Q: How does a nanobody grip a site where small hydrophobic side chains lie among glutamates and aspartates, whose charges are costly to bury? The target is a YCII-related domain-containing protein from Actinomycetes.

Target sequence: MSHFAVELVYGPDRARLEEVRPAHREYAKRLAEEGVLLAGGPWADDSGAMLVYSATDVDELRGVLDADPYTPAGVIEKVTIREWTPRTGQWL

Starting nanobody: QVQLAESGGGLVQAGGSLRLSCAASGRGASILRMGWFRQAPGKERDFVAGIFVKSGITYYADSVKGRFTITRDNYKNTLYLQMDSLKPEDTAVYYCKGVYRDDLTGRPFDVWGQGTLVTVSS

Modelled complex:
Amino acid sequence: MSHFAVELVYGPDRARLEEVRPAHREYAKRLAEEGVLLAGGPWADDSGAMLVYSATDVDELRGVLDADPYTPAGVIEKVTIREWTPRTGQWL
Amino acid sequence: QVQLAESGGGLVQAGGSLRLSCAASGRGASILRMGWFRQAPGKERDFVAGIFVKSGITYYADSVKGRFTITRDNYKNTLYLQMDSLKPEDTAVYYCKGVYRDDLTGRPFDVWGQGTLVTVSS
Repeated sequence: MSHFAVELVYGPDRARLEEVRPAHREYAKRLAEEGVLLAGGPWADDSGAMLVYSATDVDELRGVLDADPYTPAGVIEKVTIREWTPRTGQWL
Repeated sequence: QVQLAESGGGLVQAGGSLRLSCAASGRGASILRMGWFRQAPGKERDFVAGIFVKSGITYYADSVKGRFTITRDNYKNTLYLQMDSLKPEDTAVYYCKGVYRDDLTGRPFDVWGQGTLVTVSS
């Protein structure tokens, strides 16, 4: 299993974002319960989010991200994915 | 221990269909999610499709969306991959993978099947 740091930048359609957000939050809750989403949340200014995932590889992770309600709704402007090695932290 | 066994591979013509099965057996762990991966000759193992066991949510690689369907029979503990509109580039050894949580320790671990060969001819 590998770990990935993901940054999302939200697009300009704030009304659509807010409309889809409950479905996104339910999806995130499921991923957390399944051990896939280790941590996640929006930036303080709500311009995007930072999330940490556990997946077999980046291709599996892209499948998980594509199934996020935000993605087909077109409310994500940019996705940055970086593989990450957790070393130190109280949450680890 | 937990074991995974794939079946259903074979030779099929382009445009045809196959259904792969993966039987899960064993005790002492709770299944969190399952998936299919494939390895074509000379290539790295690639993700195909996954399913979260508790929620039933499915997710797919772009290359198979609309053509492949992952399902799971919770009663039989069997994972399926329905492969339709097959192309020669789908030729690979297909592997079942399970992600489990050990009931005693709570730690996650992976289990892989041994693979089943799918050959798609022109």

A: It has to cover the nonpolar surface while leaving the acids either water or polar partners. All structures and outcomes here are computed predictions, with no binding measured.

Q: The first step is S55L+I57S+Y59H, in the binder's CDR2 loop. What happens?

A: S55 grazes target R30 and E34, and I57 rests on target Y27 and R30. Y59 lies against target E60, G63 and V64, hydrogen-bonding to E60. Predicted affinity falls sharply. No reliable pose emerges, so lost coverage of the target's helices is only a possible cause.

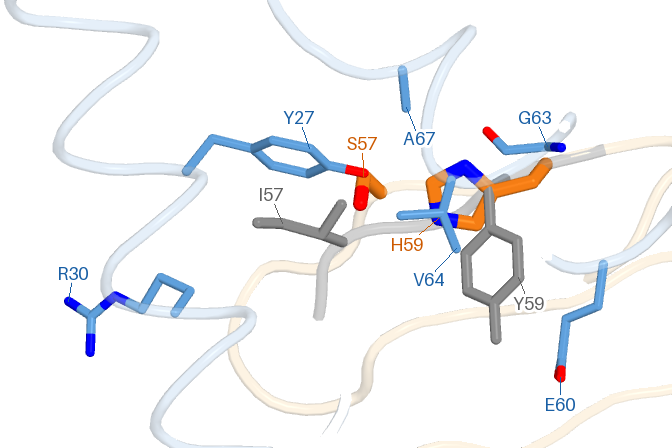
Y59H and I57S near target Y27, R30, E60 and V64, with old side chains gray, new ones orange and target residues blue. Only one of the repeated predictions is pictured each time, with dashes for its possible hydrogen bonds; the discussion ignores those that don't recur across predictions.

Q: Back on the starting design, what about S30R+L32H+V99D?

A: In CDR1, S30 has no stable contact and L32 brushes target E34; V99 in CDR3 holds nothing steadily. This variant is predicted to bind better and becomes the current lead. H32 hydrogen-bonds to the backbone of target E34, D99 meets target M1, and binder R30 stays free. Binder R33 trades its salt bridge with target E60 for a hydrogen bond to target S54, while F52 reaches target V64. The new hydrogen bonds may contribute, but no mutation is isolated.

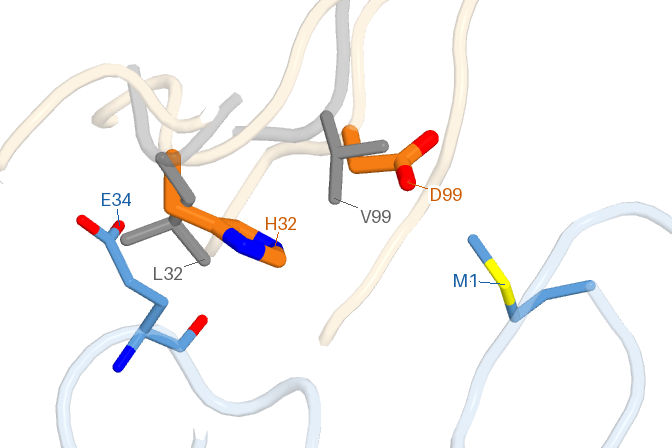
L32H and V99D with target M1 and E34.

Q: How does F52Y+V53H+D99V fare?

A: F52 in CDR2 sits on target L31, E34, V36 and V64; V53 skims target E34, and D99 touches target M1. The result is a large predicted loss, with no dependable pose. Perhaps the tyrosine hydroxyl suits that largely nonpolar patch poorly, though either other mutation could be responsible.

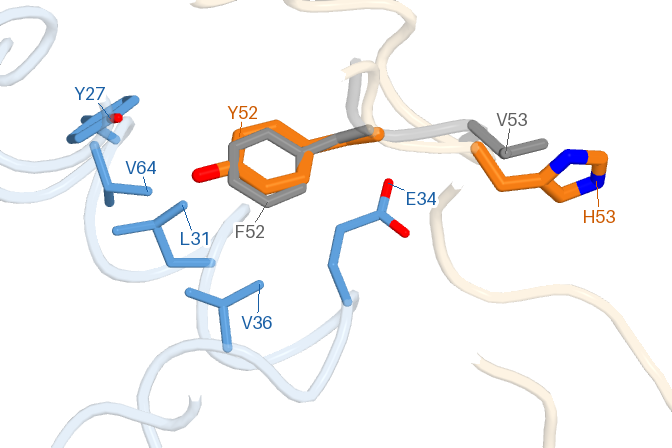
F52Y and V53H beside target L31, E34, V36 and V64.

Q: And F52I+R101Y?

A: F52 covers that same patch, while R101 in CDR3 just reaches target G35. Predicted affinity rises, and both mutations are carried forward. I52 keeps target L31, E34 and V36 but releases V64. Y101 grazes target E34 and G35, and binder K54 now leans on E34. A smaller aliphatic side chain may fit the patch more comfortably, although Y101 could share the credit.

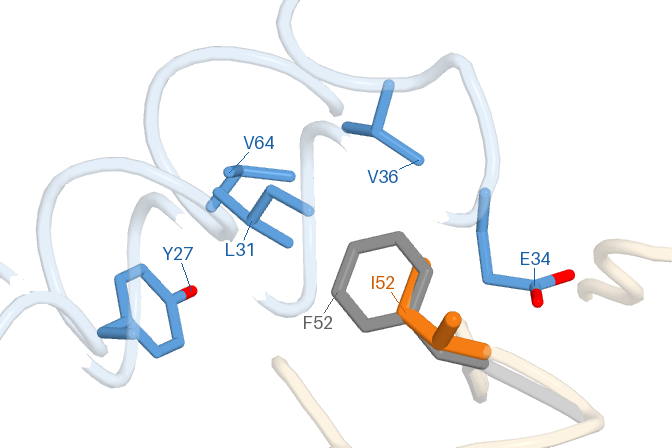
F52I among target L31, E34, V36 and V64.

Q: What does H32L+I52F do?

A: H32 bonds to the backbone of target E34, and I52 contacts target L31, E34 and V36. Restoring the starting residues is predicted to be very damaging. L32 touches E34 without the hydrogen bond, and F52 regains target V64. Binder I57 loses target R30, and binder K97 no longer nestles against target T56. The missing bond and bulkier ring may together unsettle the fit.

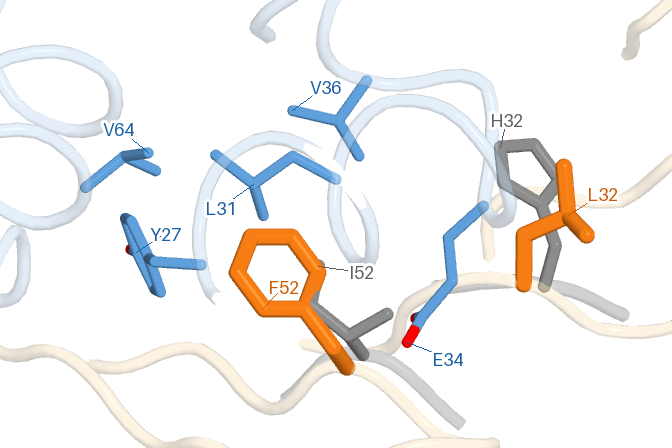
I52F and H32L with target L31, E34, V36 and V64.

Q: What comes of R33M+I57F?

A: R33 in CDR1 lies on target V36 and hydrogen-bonds to the backbone of target S54; I57 meets target Y27 and R30. The variant is predicted to bind far worse and cannot be placed reliably. Methionine lacks arginine's charge and hydrogen-bond donors, which plausibly matters on an acidic surface, but F57 might also crowd the helix.

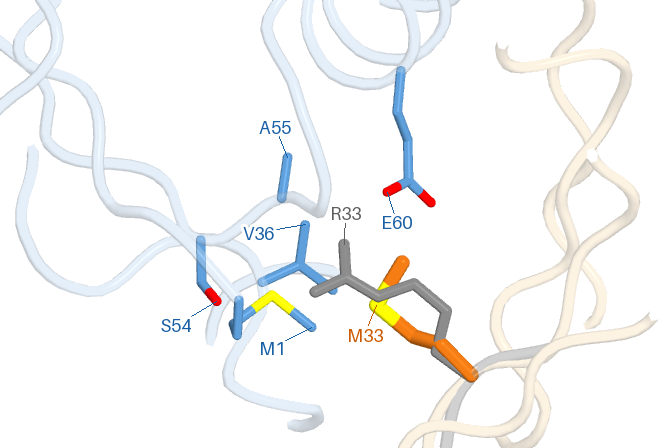
R33M laid onto the earlier design's pose, near target V36, S54 and E60.

Q: What about T58S+D110G?

A: T58 in CDR2 only brushes target A67, as D110 in CDR3 does target M1. The pair is predicted to be tolerated, with essentially no change, so the current lead stays. S58 still brushes A67, G110 has no lasting contact, and binder D99 now sits near the like charge of target E60. Neither replaced side chain seems to carry much of the interface.

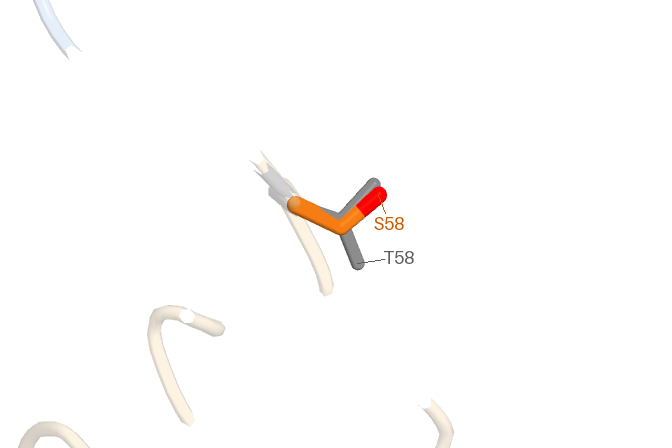
T58S, with no target residue close enough to draw.

Q: Suppose the step is H32L+D99N?

A: H32 has its bond to the backbone of target E34, and D99 rests on target M1. Predicted affinity falls. L32 hardly reaches E34, and binder I52 loses target L31. N99 keeps M1, which also gains contact with binder R33 and a backbone hydrogen bond from binder D110. Both steps containing H32L lose ground, suggesting that the histidine's bond is useful.

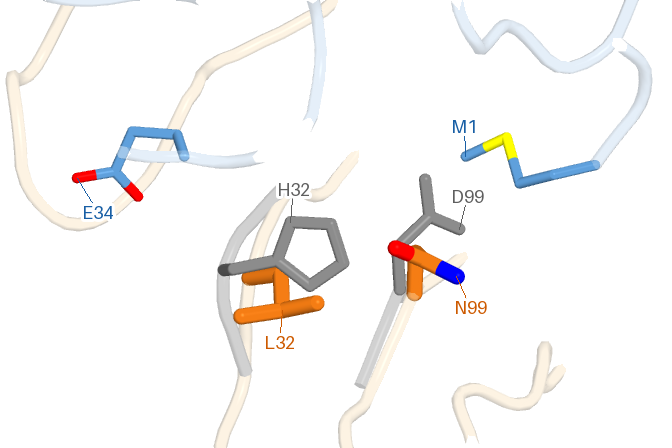
D99N and H32L beside target M1 and E34.

Q: How about I52A+Y59D+D99N?

A: I52 covers target L31, E34 and V36, Y59 spans target E60, G63 and V64, and D99 meets target M1. A large predicted loss follows. With no trustworthy pose, the reasons are conjecture: alanine may leave a gap, and aspartate would bring negative charge toward target E60.

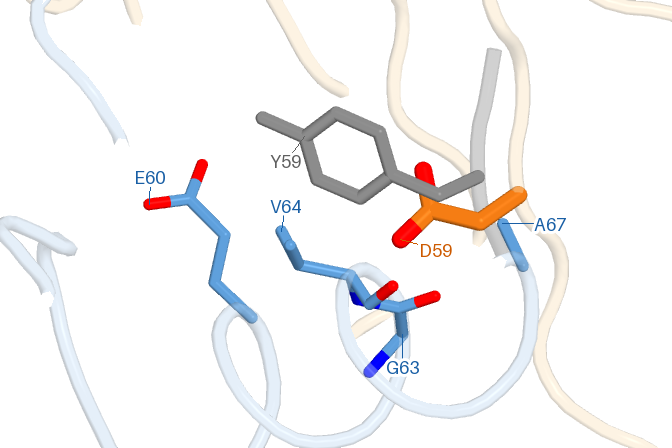
Y59D near target E60, G63, V64 and A67.

Q: And I57W+D99M?

A: I57 lies against target Y27 and R30, and D99 against target M1. Together the mutations are predicted to be very harmful. No convincing complex forms; tryptophan may be too bulky beside the helix, though methionine's effect cannot be separated.

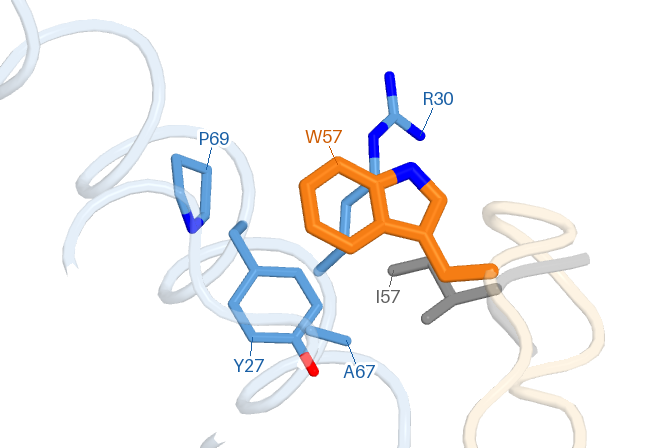
I57W with target Y27, R30, A67 and P69.

Q: Where does I57Q+Y101R leave things?

A: I57 has those same helix contacts, and Y101 lightly touches target E34 and G35. The variant is predicted to bind worse. Q57 retains target Y27 but loses R30, and R101 grazes only G35. Polar glutamine may cover the helix less well, or the tyrosine may offer more than its faint contacts suggest.

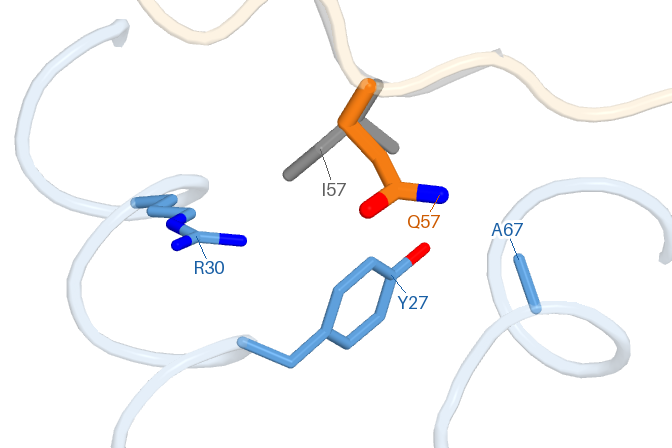
I57Q beside target Y27, R30 and A67.

Q: What is the prediction for I57K+Y59A?

A: I57 sits on target Y27 and R30, while Y59 bonds to target E60 and covers G63 and V64. Predicted affinity falls steeply, leaving the pose uncertain. Lysine could be repelled by target R30, and alanine gives up both ring and hydroxyl.

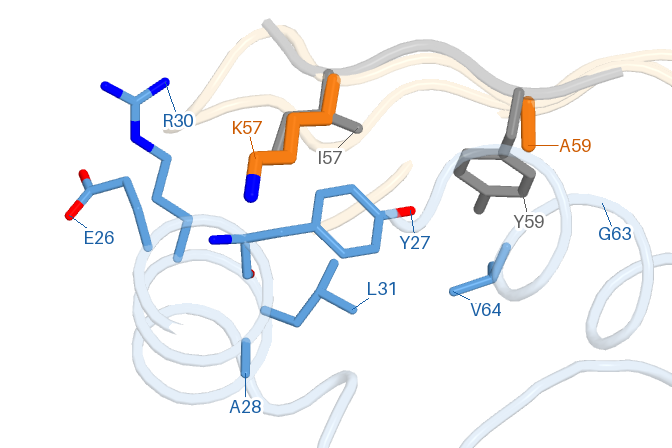
Y59A and I57K laid onto the earlier design's pose, near target Y27, R30, G63 and V64.

Q: How does I52L+D99Y fare?

A: I52 contacts target L31, E34 and V36, and D99 only target M1. This is a predicted gain and becomes the current lead. L52 keeps the same partners. Y99 lies against target M1 and E60 and hydrogen-bonds to T56 and E60, while binder K97 loses its packing on T56 but keeps its hydrogen bond. Replacing an acid with a donor near E60 is an appealing explanation, though leucine's shape may also help.

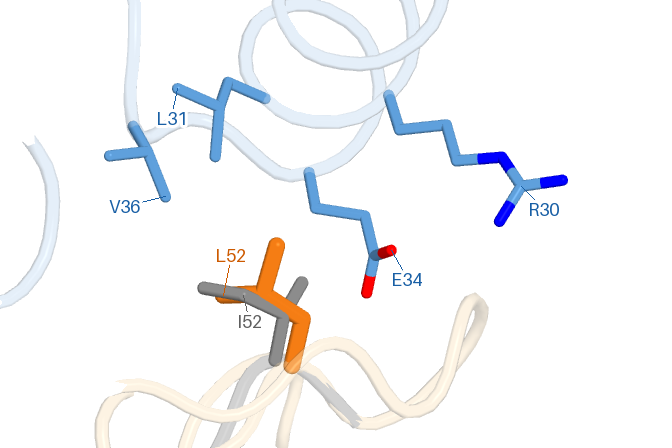
I52L among target R30, L31, E34 and V36.

Q: What happens with K97S+Y99G?

A: Both CDR3 residues hydrogen-bond to target T56, and Y99 also engages target M1 and E60. The step is predicted to be highly damaging. Neither S97 nor G99 keeps a steady contact, and binder R33 loses target V36. The replacements are probably too short to reach the target.

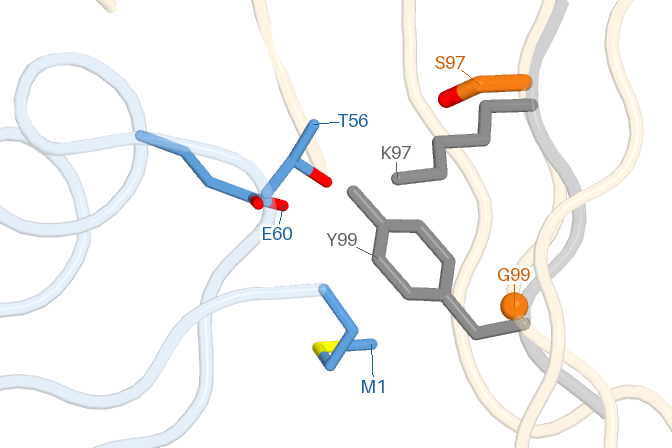
Y99G and K97S with target M1, T56 and E60.

Q: And Y59P+D110N?

A: Y59 spans target E60, G63 and V64, whereas D110 merely skims target M1. The variant is predicted to bind much worse and has no reliable pose. Proline is the likelier cause, since it removes the aromatic ring and may distort the backbone, while position 110 tolerates glycine in an earlier step.

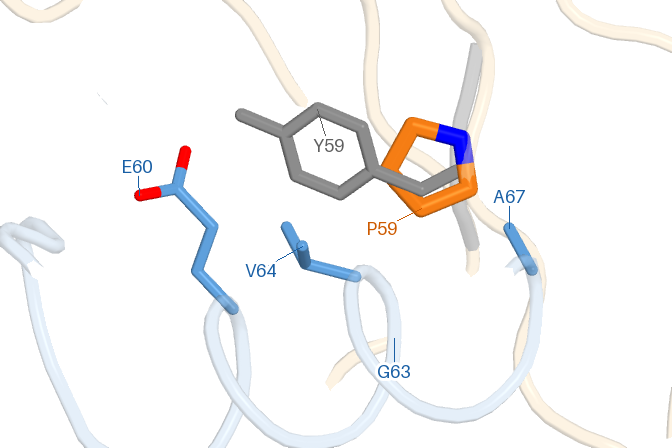
Y59P near target E60, G63, V64 and A67.

Q: What about I57E+Y59F?

A: I57 rests on target Y27 and R30, and Y59 covers target E60, G63 and V64 with its hydroxyl bonded to E60. The predicted loss is large. E57 keeps Y27 and forms a salt bridge with target R30. F59 leaves E60 and contacts target Y27, L31, G63, V64 and A67. These new contacts may fail to repay the lost hydrogen bond and the cost of stripping water from glutamate.

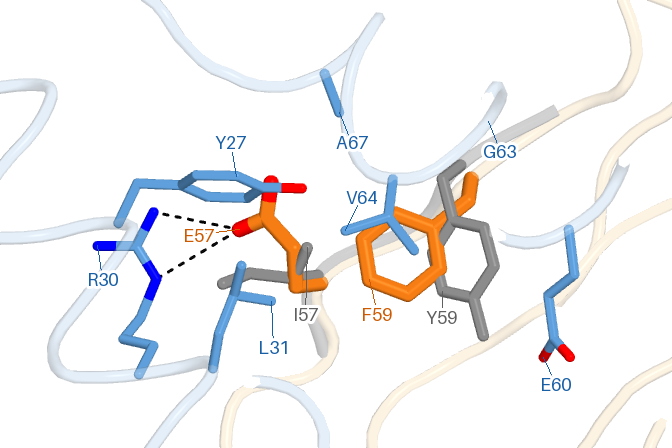
Y59F and I57E with target Y27, R30, L31, E60 and V64.

Q: Which design comes out best overall?

A: The one carrying S30R+L32H+F52L+V99Y+R101Y. It is predicted to bind far better than the start, with a confidently modelled interface.

Final sequence: QVQLAESGGGLVQAGGSLRLSCAASGRGARIHRMGWFRQAPGKERDFVAGILVKSGITYYADSVKGRFTITRDNYKNTLYLQMDSLKPEDTAVYYCKGYYYDDLTGRPFDVWGQGTLVTVSS

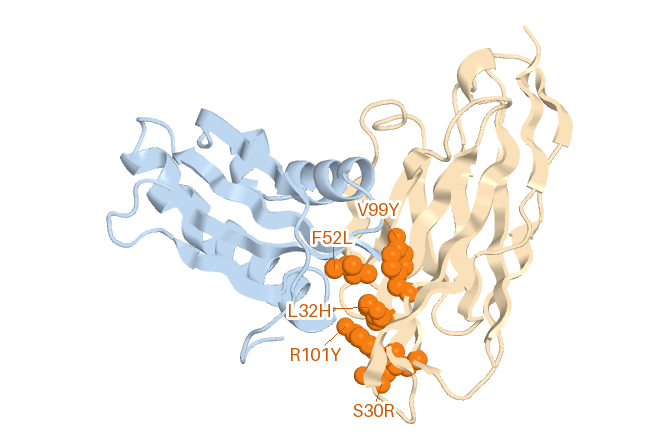
The whole final complex, target pale blue and binder pale orange, with side chains that differ from the start as orange spheres.

Q: So what does this target want from a binder?

A: The predictions favor medium-sized aliphatic side chains on its helices: leucine or isoleucine at binder position 52, against target L31 and the neighboring V36, and isoleucine at 57, against target Y27 and R30. They also favor tyrosines at binder positions 59 and 99, each covering surface while hydrogen-bonding to target E60.

Around these, they favor hydrogen-bond donors: binder H32 for the backbone of target E34, binder K97 for target T56, and binder R33 for the backbone of target S54. In the final model, R33 again pairs with target E60, and the binder backbone from V53 to S55 bonds to target E34. Binder positions 58 and 110 look more permissive.

The predictions argue against replacing binder I57 or Y59, returning to an aromatic ring at 52, or shortening 97 and 99 together. Because every step combines mutations, these preferences are inferences from the overall pattern.